The target is the TonB C-terminal domain-containing protein from Stenotrophomonas, or possibly one domain of it. Its site combines an exposed strand edge with neighboring helices.

Target sequence: MLWMVMMAQAVAGDAGYPQAHAWAQRDEASLEPAAYTAMVDSMSEVGGAAFKRCMPTPAPQTLAAFTVVLQLDAQGRVVRTWREGEEAVARCVDAGFAGKTLFVPPKAPFYAAFEFQVEP

Starting 72-residue minibinder: GNEYILNIIWYRPYKSKEDKEEILKLPGIPEEEIEEAKKYPKVILKIVKRFDENGDLIDEDVEIILKDEDDN

Computed backbone of the complex, before any changes:
Amino acid sequence: MLWMVMMAQAVAGDAGYPQAHAWAQRDEASLEPAAYTAMVDSMSEVGGAAFKRCMPTPAPQTLAAFTVVLQLDAQGRVVRTWREGEEAVARCVDAGFAGKTLFVPPKAPFYAAFEFQVEP
Amino acid sequence: GNEYILNIIWYRPYKSKEDKEEILKLPGIPEEEIEEAKKYPKVILKIVKRFDENGDLIDEDVEIILKDEDDN
Repeated sequence: MLWMVMMAQAVAGDAGYPQAHAWAQRDEASLEPAAYTAMVDSMSEVGGAAFKRCMPTPAPQTLAAFTVVLQLDAQGRVVRTWREGEEAVARCVDAGFAGKTLFVPPKAPFYAAFEFQVEP
Repeated sequence: GNEYILNIIWYRPYKSKEDKEEILKLPGIPEEEIEEAKKYPKVILKIVKRFDENGDLIDEDVEIILKDEDDN
């Protein structure tokens, strides 16, 4: 009885940030160099736009770095995210990836992790 | 200080020495950094965006971070 409840809690749909980040490390290591430009350009556009929409004017004096892990489908659409960072900007940027399209990954699902850091 | 810089950082583990050399051929990496990067086991890509006080994009670039534990 108890071990069955513990087994149910280990179902893949319950993955937290550490597991998603580990999946990103695995999948990013599988990328061929030909895909690097597409990943960088798409994150520059999509991530930059999400951040611009979420950053208040004027910008806060400090913002802790945060990380978002993205789950991409076969067309490069973000179907799920995980986040490390609890500030309002981090939550807003994380939510801003929903349904956005990045690059077409070499497999699906594909996990990718990006850290966001702000300097004055 | 009303401008700010957004860094979007991609931490990328290498599969091999050859894989690192292919990463260093990506466009936007300054040539002077390529020779230094050959000395390090890890290269981290950084998308850099500078914004003015109104949130408008002034400039953007791609940089690398060469030292795996040291961001000096």

The binder's first strand initially paired with target Glu115, Gln117 and Glu119, while its first helix and second strand lay against the target's helical surface. All structures and outcomes here reflect a computational prediction of the interface, not a laboratory measurement. Each design was made from the best design so far. Target residues are marked as such, and all others belong to the binder.

## Design 1: position 5

The predicted effect of Ile5→Lys on binding was favorable, and the edit was kept. Both residues hydrogen-bonded to target Glu119 through the first strand's backbone. Lysine may have complemented that acidic neighbor, although no salt bridge appeared. Elsewhere, Trp10 gained packing against target Val40 and Met43.

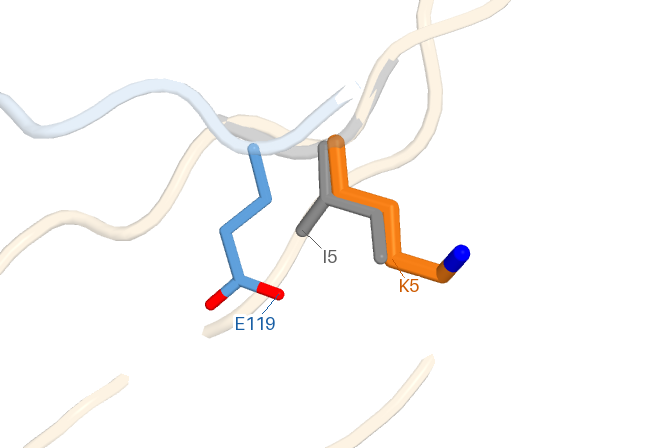
Ile5→Lys beside target Glu119, with the old side chain gray, the new one orange and target residues blue. Dashes in these pictures mark polar contacts in a single prediction; the description keeps to bonds found in a majority of the models.

## Design 2: positions 8, 11, 51 and 54

The variant with Ile8→Leu, Tyr11→Ile, Phe51→Ile and Asn54→Phe was predicted to bind far worse than the best design so far. Leu8 retained isoleucine's partners, but position 51 lost its packing against target Ser44, and loop position 54 its hydrogen bond to target Lys52. The binder also shifted, and no single edit could be blamed.

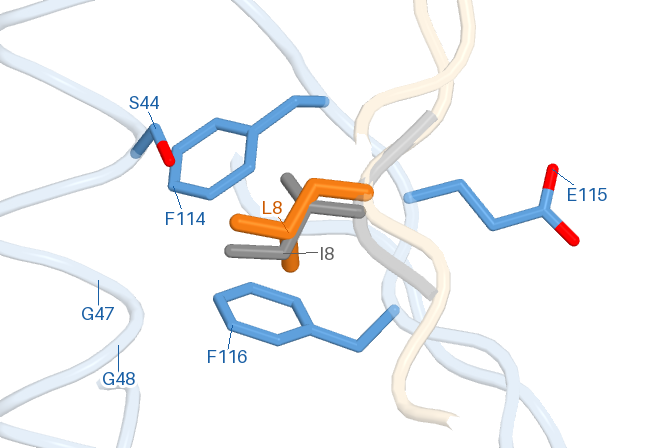
Ile8→Leu with target Ser44, Phe114 and Phe116.

## Design 3: positions 5, 8, 15 and 54

Together, Lys5→Ser, Ile8→Phe, Lys15→Gly and Asn54→Asp made the modelled interaction much weaker. Position 5 switched its backbone pairing from target Glu119 to Gln117, and Phe8 traded target Phe116 for Met43. Disturbed strand pairing was a plausible cause.

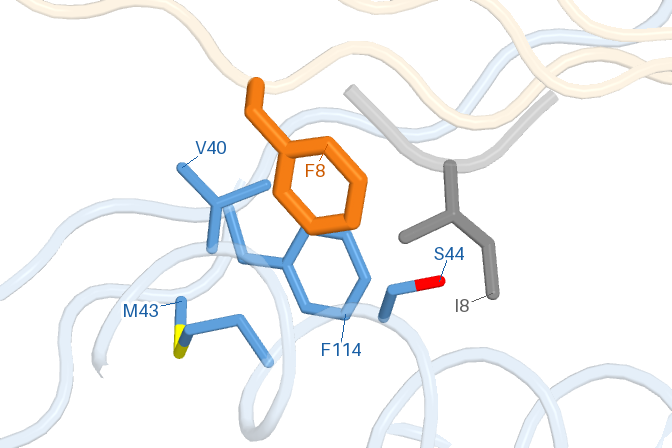
Ile8→Phe near target Met43, Ser44 and Phe114, with the old binder overlaid on the new pose.

## Design 4: positions 2, 7, 8 and 10

Predicted binding under Asn2→Lys, Asn7→Glu, Ile8→Phe and Trp10→Phe was severely impaired. Both phenylalanines found packing partners, but Glu7 gave up asparagine's side-chain hydrogen bonds and brought negative charge close to target Glu119. Repulsion may have contributed.

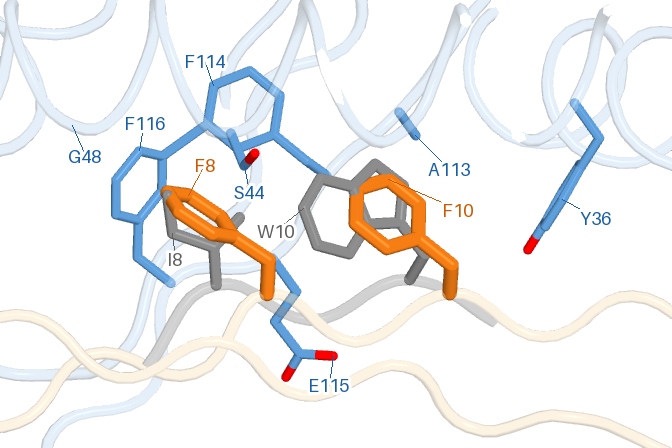
Trp10→Phe and Ile8→Phe with target Tyr36, Ser44, Phe114 and Phe116.

## Design 5: position 7

Carrying Asn7→Glu alone, the modelled complex appeared less stable. Backbone pairing with target Gln117 survived, but the side-chain hydrogen bonds to target Gln117 and Glu119 did not. An amide can donate a hydrogen bond to a carboxylate, whereas another carboxylate repels it, which probably explained the loss.

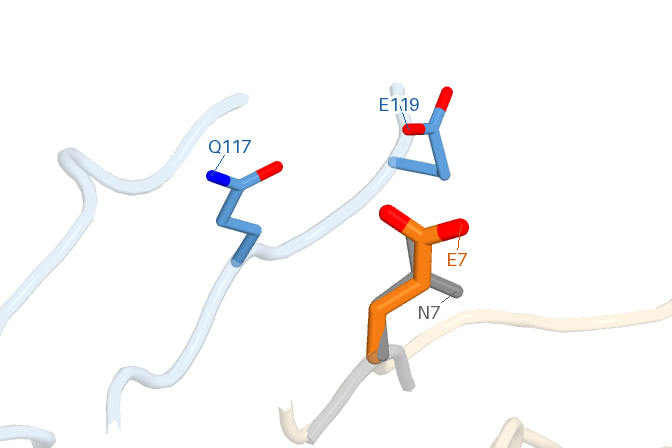
Asn7→Glu with target Gln117 and Glu119.

## Design 6: position 7 again

The computed effect of Asn7→Tyr was strongly detrimental. Tyrosine lay against target Gln117 and Glu119 and still hydrogen-bonded to the latter, but the side-chain bond to the former disappeared. Binder Phe51 also left target Ser44. A compact amide seemed to fit here better than a large ring.

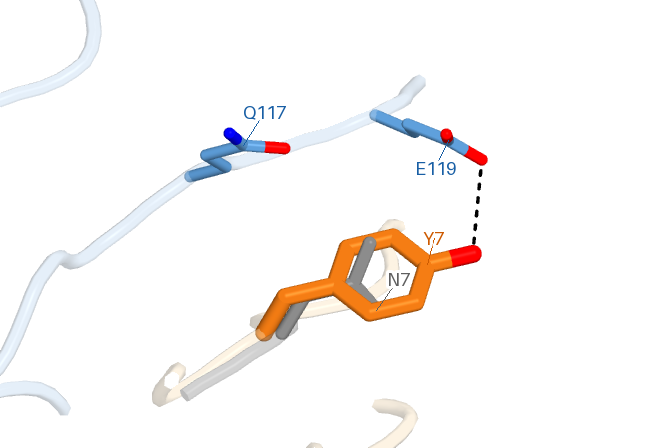
Asn7→Tyr with target Gln117 and Glu119.

## Design 7: position 3

The Glu3→Asp variant was judged about equivalent in predicted binding and was not kept. Either acid, near the start of the first strand, only grazed target Pro120, so shortening the side chain presumably had little to disturb.

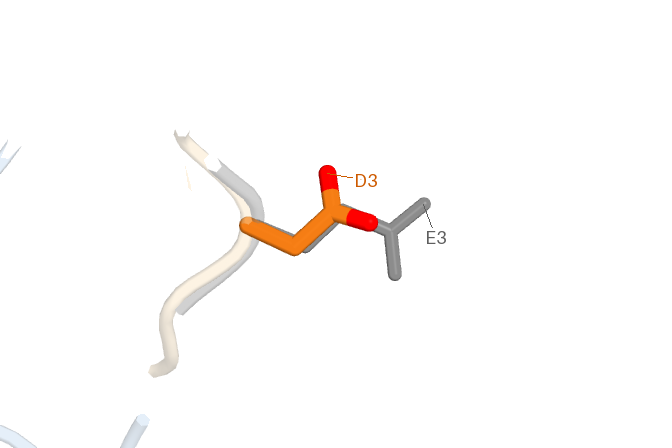
Glu3→Asp, with no target residue near enough to draw.

## Design 8: positions 4, 8, 12 and 54

Combining Tyr4→Val, Ile8→Val, Arg12→Trp and Asn54→Glu made the predicted interaction far weaker. The binder could not be placed reliably, so its new contacts were unknown. Tyr4 had covered target Phe51, Met55, Ala59 and Val118, and Ile8 had met target Phe114 and Phe116. The smaller valines may have left these nonpolar surfaces underfilled.

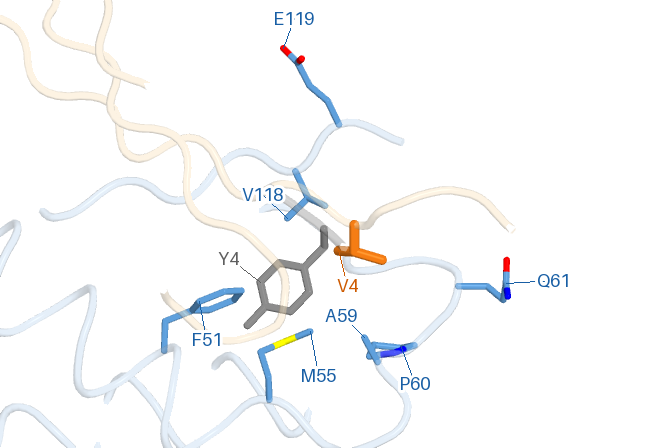
Tyr4→Val with target Phe51, Met55, Ala59 and Val118.

## Design 9: positions 4, 6, 12 and 49

Under Tyr4→Phe, Leu6→Val, Arg12→Ile and Lys49→His, computed binding was greatly impaired. Val6 kept leucine's partners, but Phe4 no longer reached target Phe51. Position 12 lost its hydrogen bond to the backbone of target Leu31, and position 49 exchanged a salt bridge with target Asp41 for a hydrogen bond to target Ser44. Any of these could have mattered.

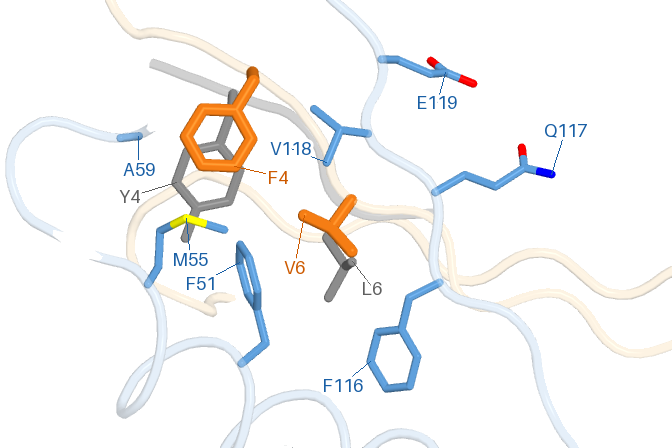
Tyr4→Phe and Leu6→Val with target Phe51, Met55, Phe116 and Val118.

## Design 10: position 6

With Leu6→Asp, the complex was predicted to be far less stable, and no reliable arrangement emerged. Leucine had extended from the first strand onto target Phe51 and Phe116. Burying a charge against these rings would mean stripping away its water with little compensation, a likely reason for the result.

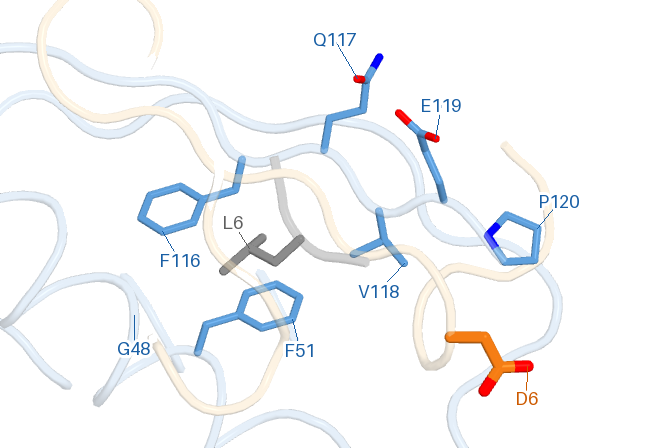
Leu6→Asp near target Phe51 and Phe116, with the variant overlaid on the earlier pose.

## Design 11: position 8

The effect of Ile8→His on modelled binding was highly detrimental. Isoleucine had rested on target Ser44, Phe114 and Phe116, whereas histidine made only glancing contacts elsewhere. The binder moved, and Asn7 paired with target Glu115 instead of Gln117. The polar ring apparently could not hold the strand in its earlier alignment.

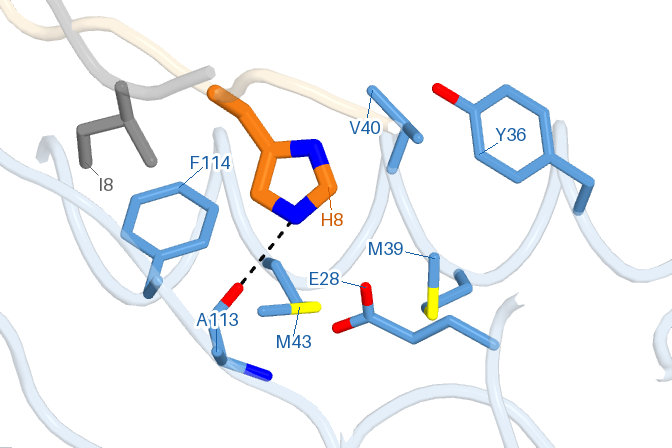
Ile8→His near target Tyr36, Val40, Met43 and Phe114, with the old binder overlaid on the new pose.

## Design 12: positions 10, 23, 26 and 53

The variant with Trp10→Phe, Ile23→Met, Leu26→Tyr and Glu53→Leu was predicted to bind better and became the best design so far. Phe10 retained packing against target Val40, Met43 and Phe114, while Leu53 merely brushed the target.

On the first helix, positions 23 and 26 had lacked steady contacts. Now Met23 met target Tyr36, and Tyr26 lay against target Thr37 and Val40 while hydrogen-bonding to target Asp41. Engaging this helix plausibly helped, though no edit was isolated.

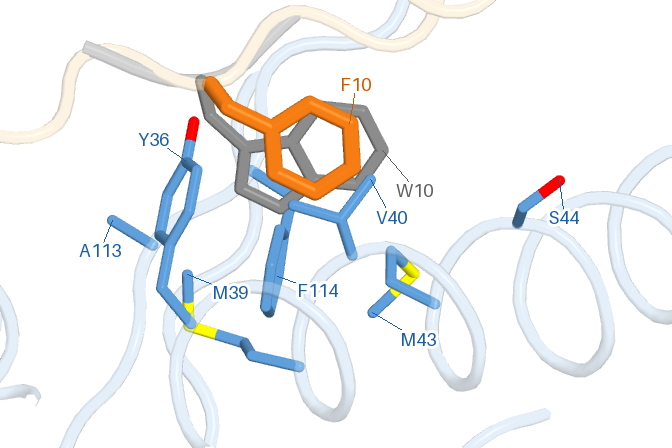
Trp10→Phe with target Val40, Met43 and Phe114.

## Design 13: position 23

Relative to the best design so far, Met23→Gln made the predicted interaction much weaker. Glutamine only skimmed target Pro33, and both position 23 and Leu45 lost their packing against target Tyr36. Since glutamine and methionine are similar in size, nonpolar character was probably what mattered.

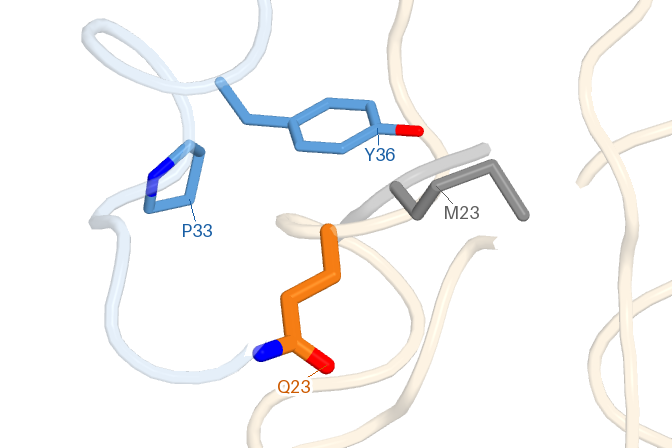
Met23→Gln with target Pro33 and Tyr36.

## Design 14: position 5

Predicted binding under Lys5→Thr was roughly preserved, and lysine stayed. Threonine gave up packing against target Glu119 but maintained the backbone hydrogen bond, suggesting that a positive charge was dispensable here.

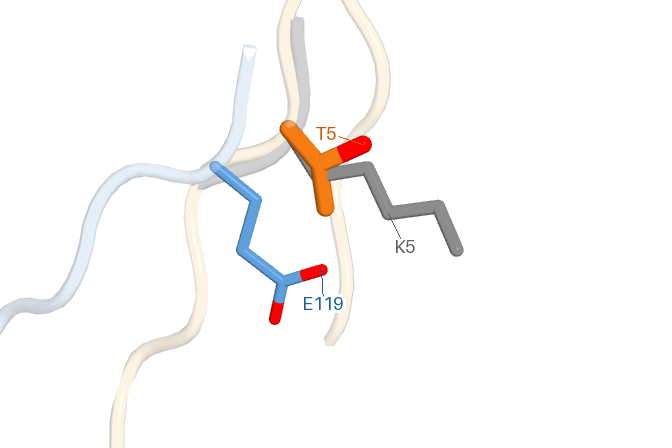
Lys5→Thr beside target Glu119.

## Design 15: positions 4, 7, 15 and 26

Carrying Tyr4→Phe, Asn7→Tyr, Lys15→Asn and Tyr26→Ser, the modelled complex appeared much less stable. In a shifted pose, Phe4 lost target Met55 and Ala59, Tyr7 lost backbone pairing, and the small Ser26 kept none of tyrosine's contacts. Asn7→Tyr had been costly alone in an earlier design and probably contributed again.

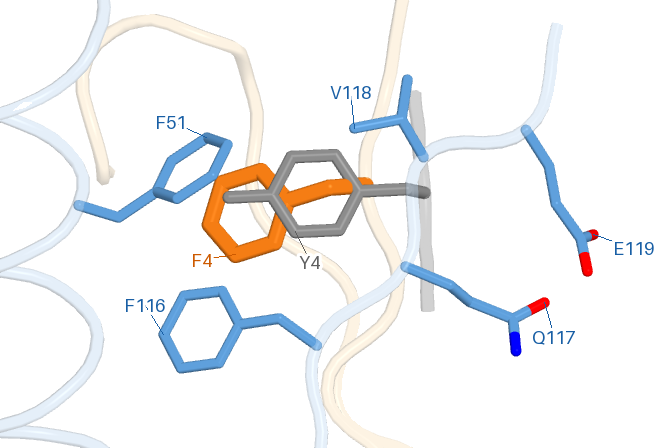
Tyr4→Phe near target Phe51 and Val118, with the old binder overlaid on the new pose.

## Design 16: positions 6, 11, 12 and 23

The predicted effect of Leu6→Phe, Tyr11→His, Arg12→His and Met23→Trp was strongly unfavorable. Trp23 still reached target Tyr36, but the loop histidines lost hydrogen bonds to target Glu115, Glu28 and Leu31. Phe6 left target Phe116, and Tyr4 left target Phe51 and Met55, perhaps crowded by the new ring.

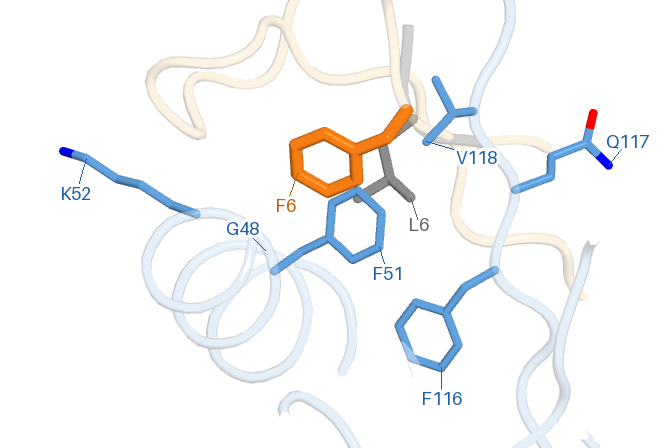
Leu6→Phe with target Gly48, Phe51, Phe116 and Val118.

## Design 17: positions 5, 7, 10 and 22

The variant with Lys5→Tyr, Asn7→Phe, Phe10→Leu and Glu22→Tyr was judged far worse in computed binding. Positions 5 and 22 kept their partners. Phe7, however, could not make asparagine's side-chain hydrogen bonds, and Leu10 touched target Val40 without reaching target Met43 or Phe114. Either loss may have contributed.

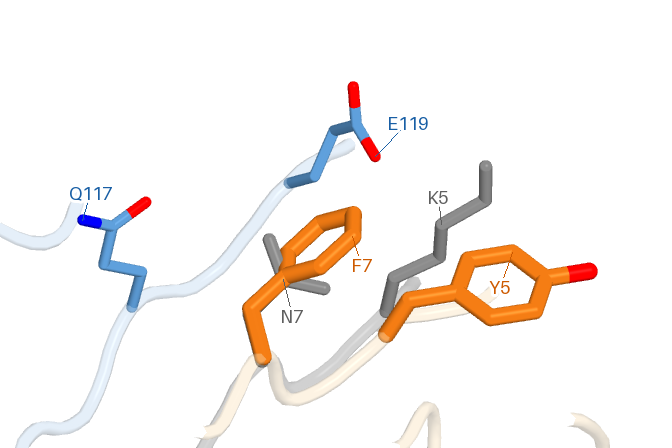
Asn7→Phe and Lys5→Tyr with target Gln117 and Glu119.

## Design 18: positions 22, 23, 47 and 60

Together, Glu22→Arg, Met23→Tyr, Ile47→Phe and Glu60→Asp made the modelled interaction far weaker. Arg22 and Tyr23 hardly touched the target, where their predecessors had rested on target Pro33 and Tyr36. On the second strand, Phe47 exchanged target Val40 for Tyr36. The larger side chains may have fitted this helical surface poorly.

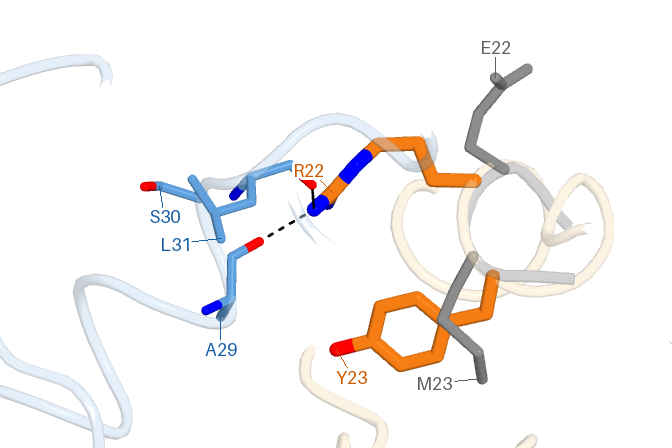
Glu22→Arg and Met23→Tyr near target Ala29, Ser30 and Leu31, with the old binder overlaid on the new pose.

## Design 19: positions 5, 14, 27 and 54

Under Lys5→Thr, Tyr14→Phe, Pro27→Tyr and Asn54→Asp, predicted binding improved, and all four edits were kept. Positions 14 and 27 had made no steady contact. Now Phe14, in a loop, met target Tyr36, while Tyr27, on the first helix, covered target Thr37 and Val40 and hydrogen-bonded to target Asp41. Tyr26 relinquished target Val40, and Tyr11 gained target His21 and Thr67.

Lys5→Thr had been about neutral alone, and Asp54 only grazed target Thr57, so the new rings were the likelier contributors, though neither was tested separately.

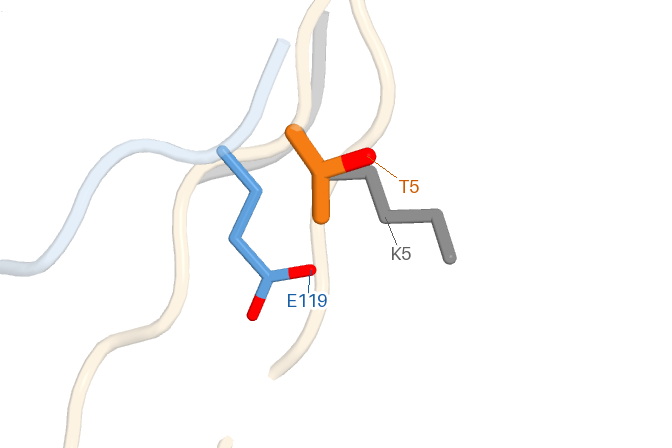
Lys5→Thr beside target Glu119.

## What the target wants

Design 19 was the best overall and was predicted to bind far better than the start. It carried Ile5→Thr, Trp10→Phe, Tyr14→Phe, Ile23→Met, Leu26→Tyr, Pro27→Tyr, Glu53→Leu and Asn54→Asp.

Final sequence: GNEYTLNIIFYRPFKSKEDKEEMLKYYGIPEEEIEEAKKYPKVILKIVKRFDLDGDLIDEDVEIILKDEDDN

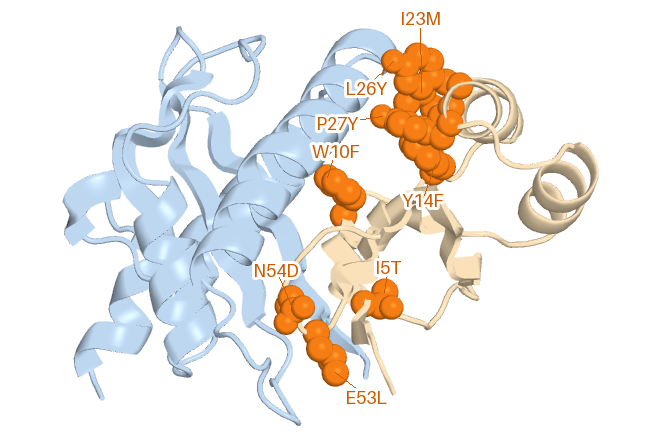
The final complex, with the target pale blue, the binder pale orange and side chains that differ from the start as orange spheres.

The predictions favored a binder strand whose backbone at positions 5, 7 and 9 paired with target Glu119, Gln117 and Glu115. Position 5 accepted lysine or threonine, while position 7 preferred asparagine's small hydrogen-bonding amide. The strand's other face called for aromatic or nonpolar side chains: Tyr4 and Leu6 against target Phe51, Ile8 against target Phe116, and a ring at position 10 against target Val40, Met43 and Phe114.

Beyond the strand, the favored design placed nonpolar Met23 and Phe14 against target Tyr36, with tyrosines at 26 and 27 combining packing with hydrogen bonds to target Asp41. Tyr11 and Arg12 supplied hydrogen bonds from the loop. Of these positions, only 23 was tested alone.

The predictions argued most directly against a negative charge at 6 or 7, a bulky tyrosine at 7, histidine at 8 and glutamine at 23. They favored keeping the strand aligned and its packing face hydrophobic, while extending contact onto the target's neighboring helix.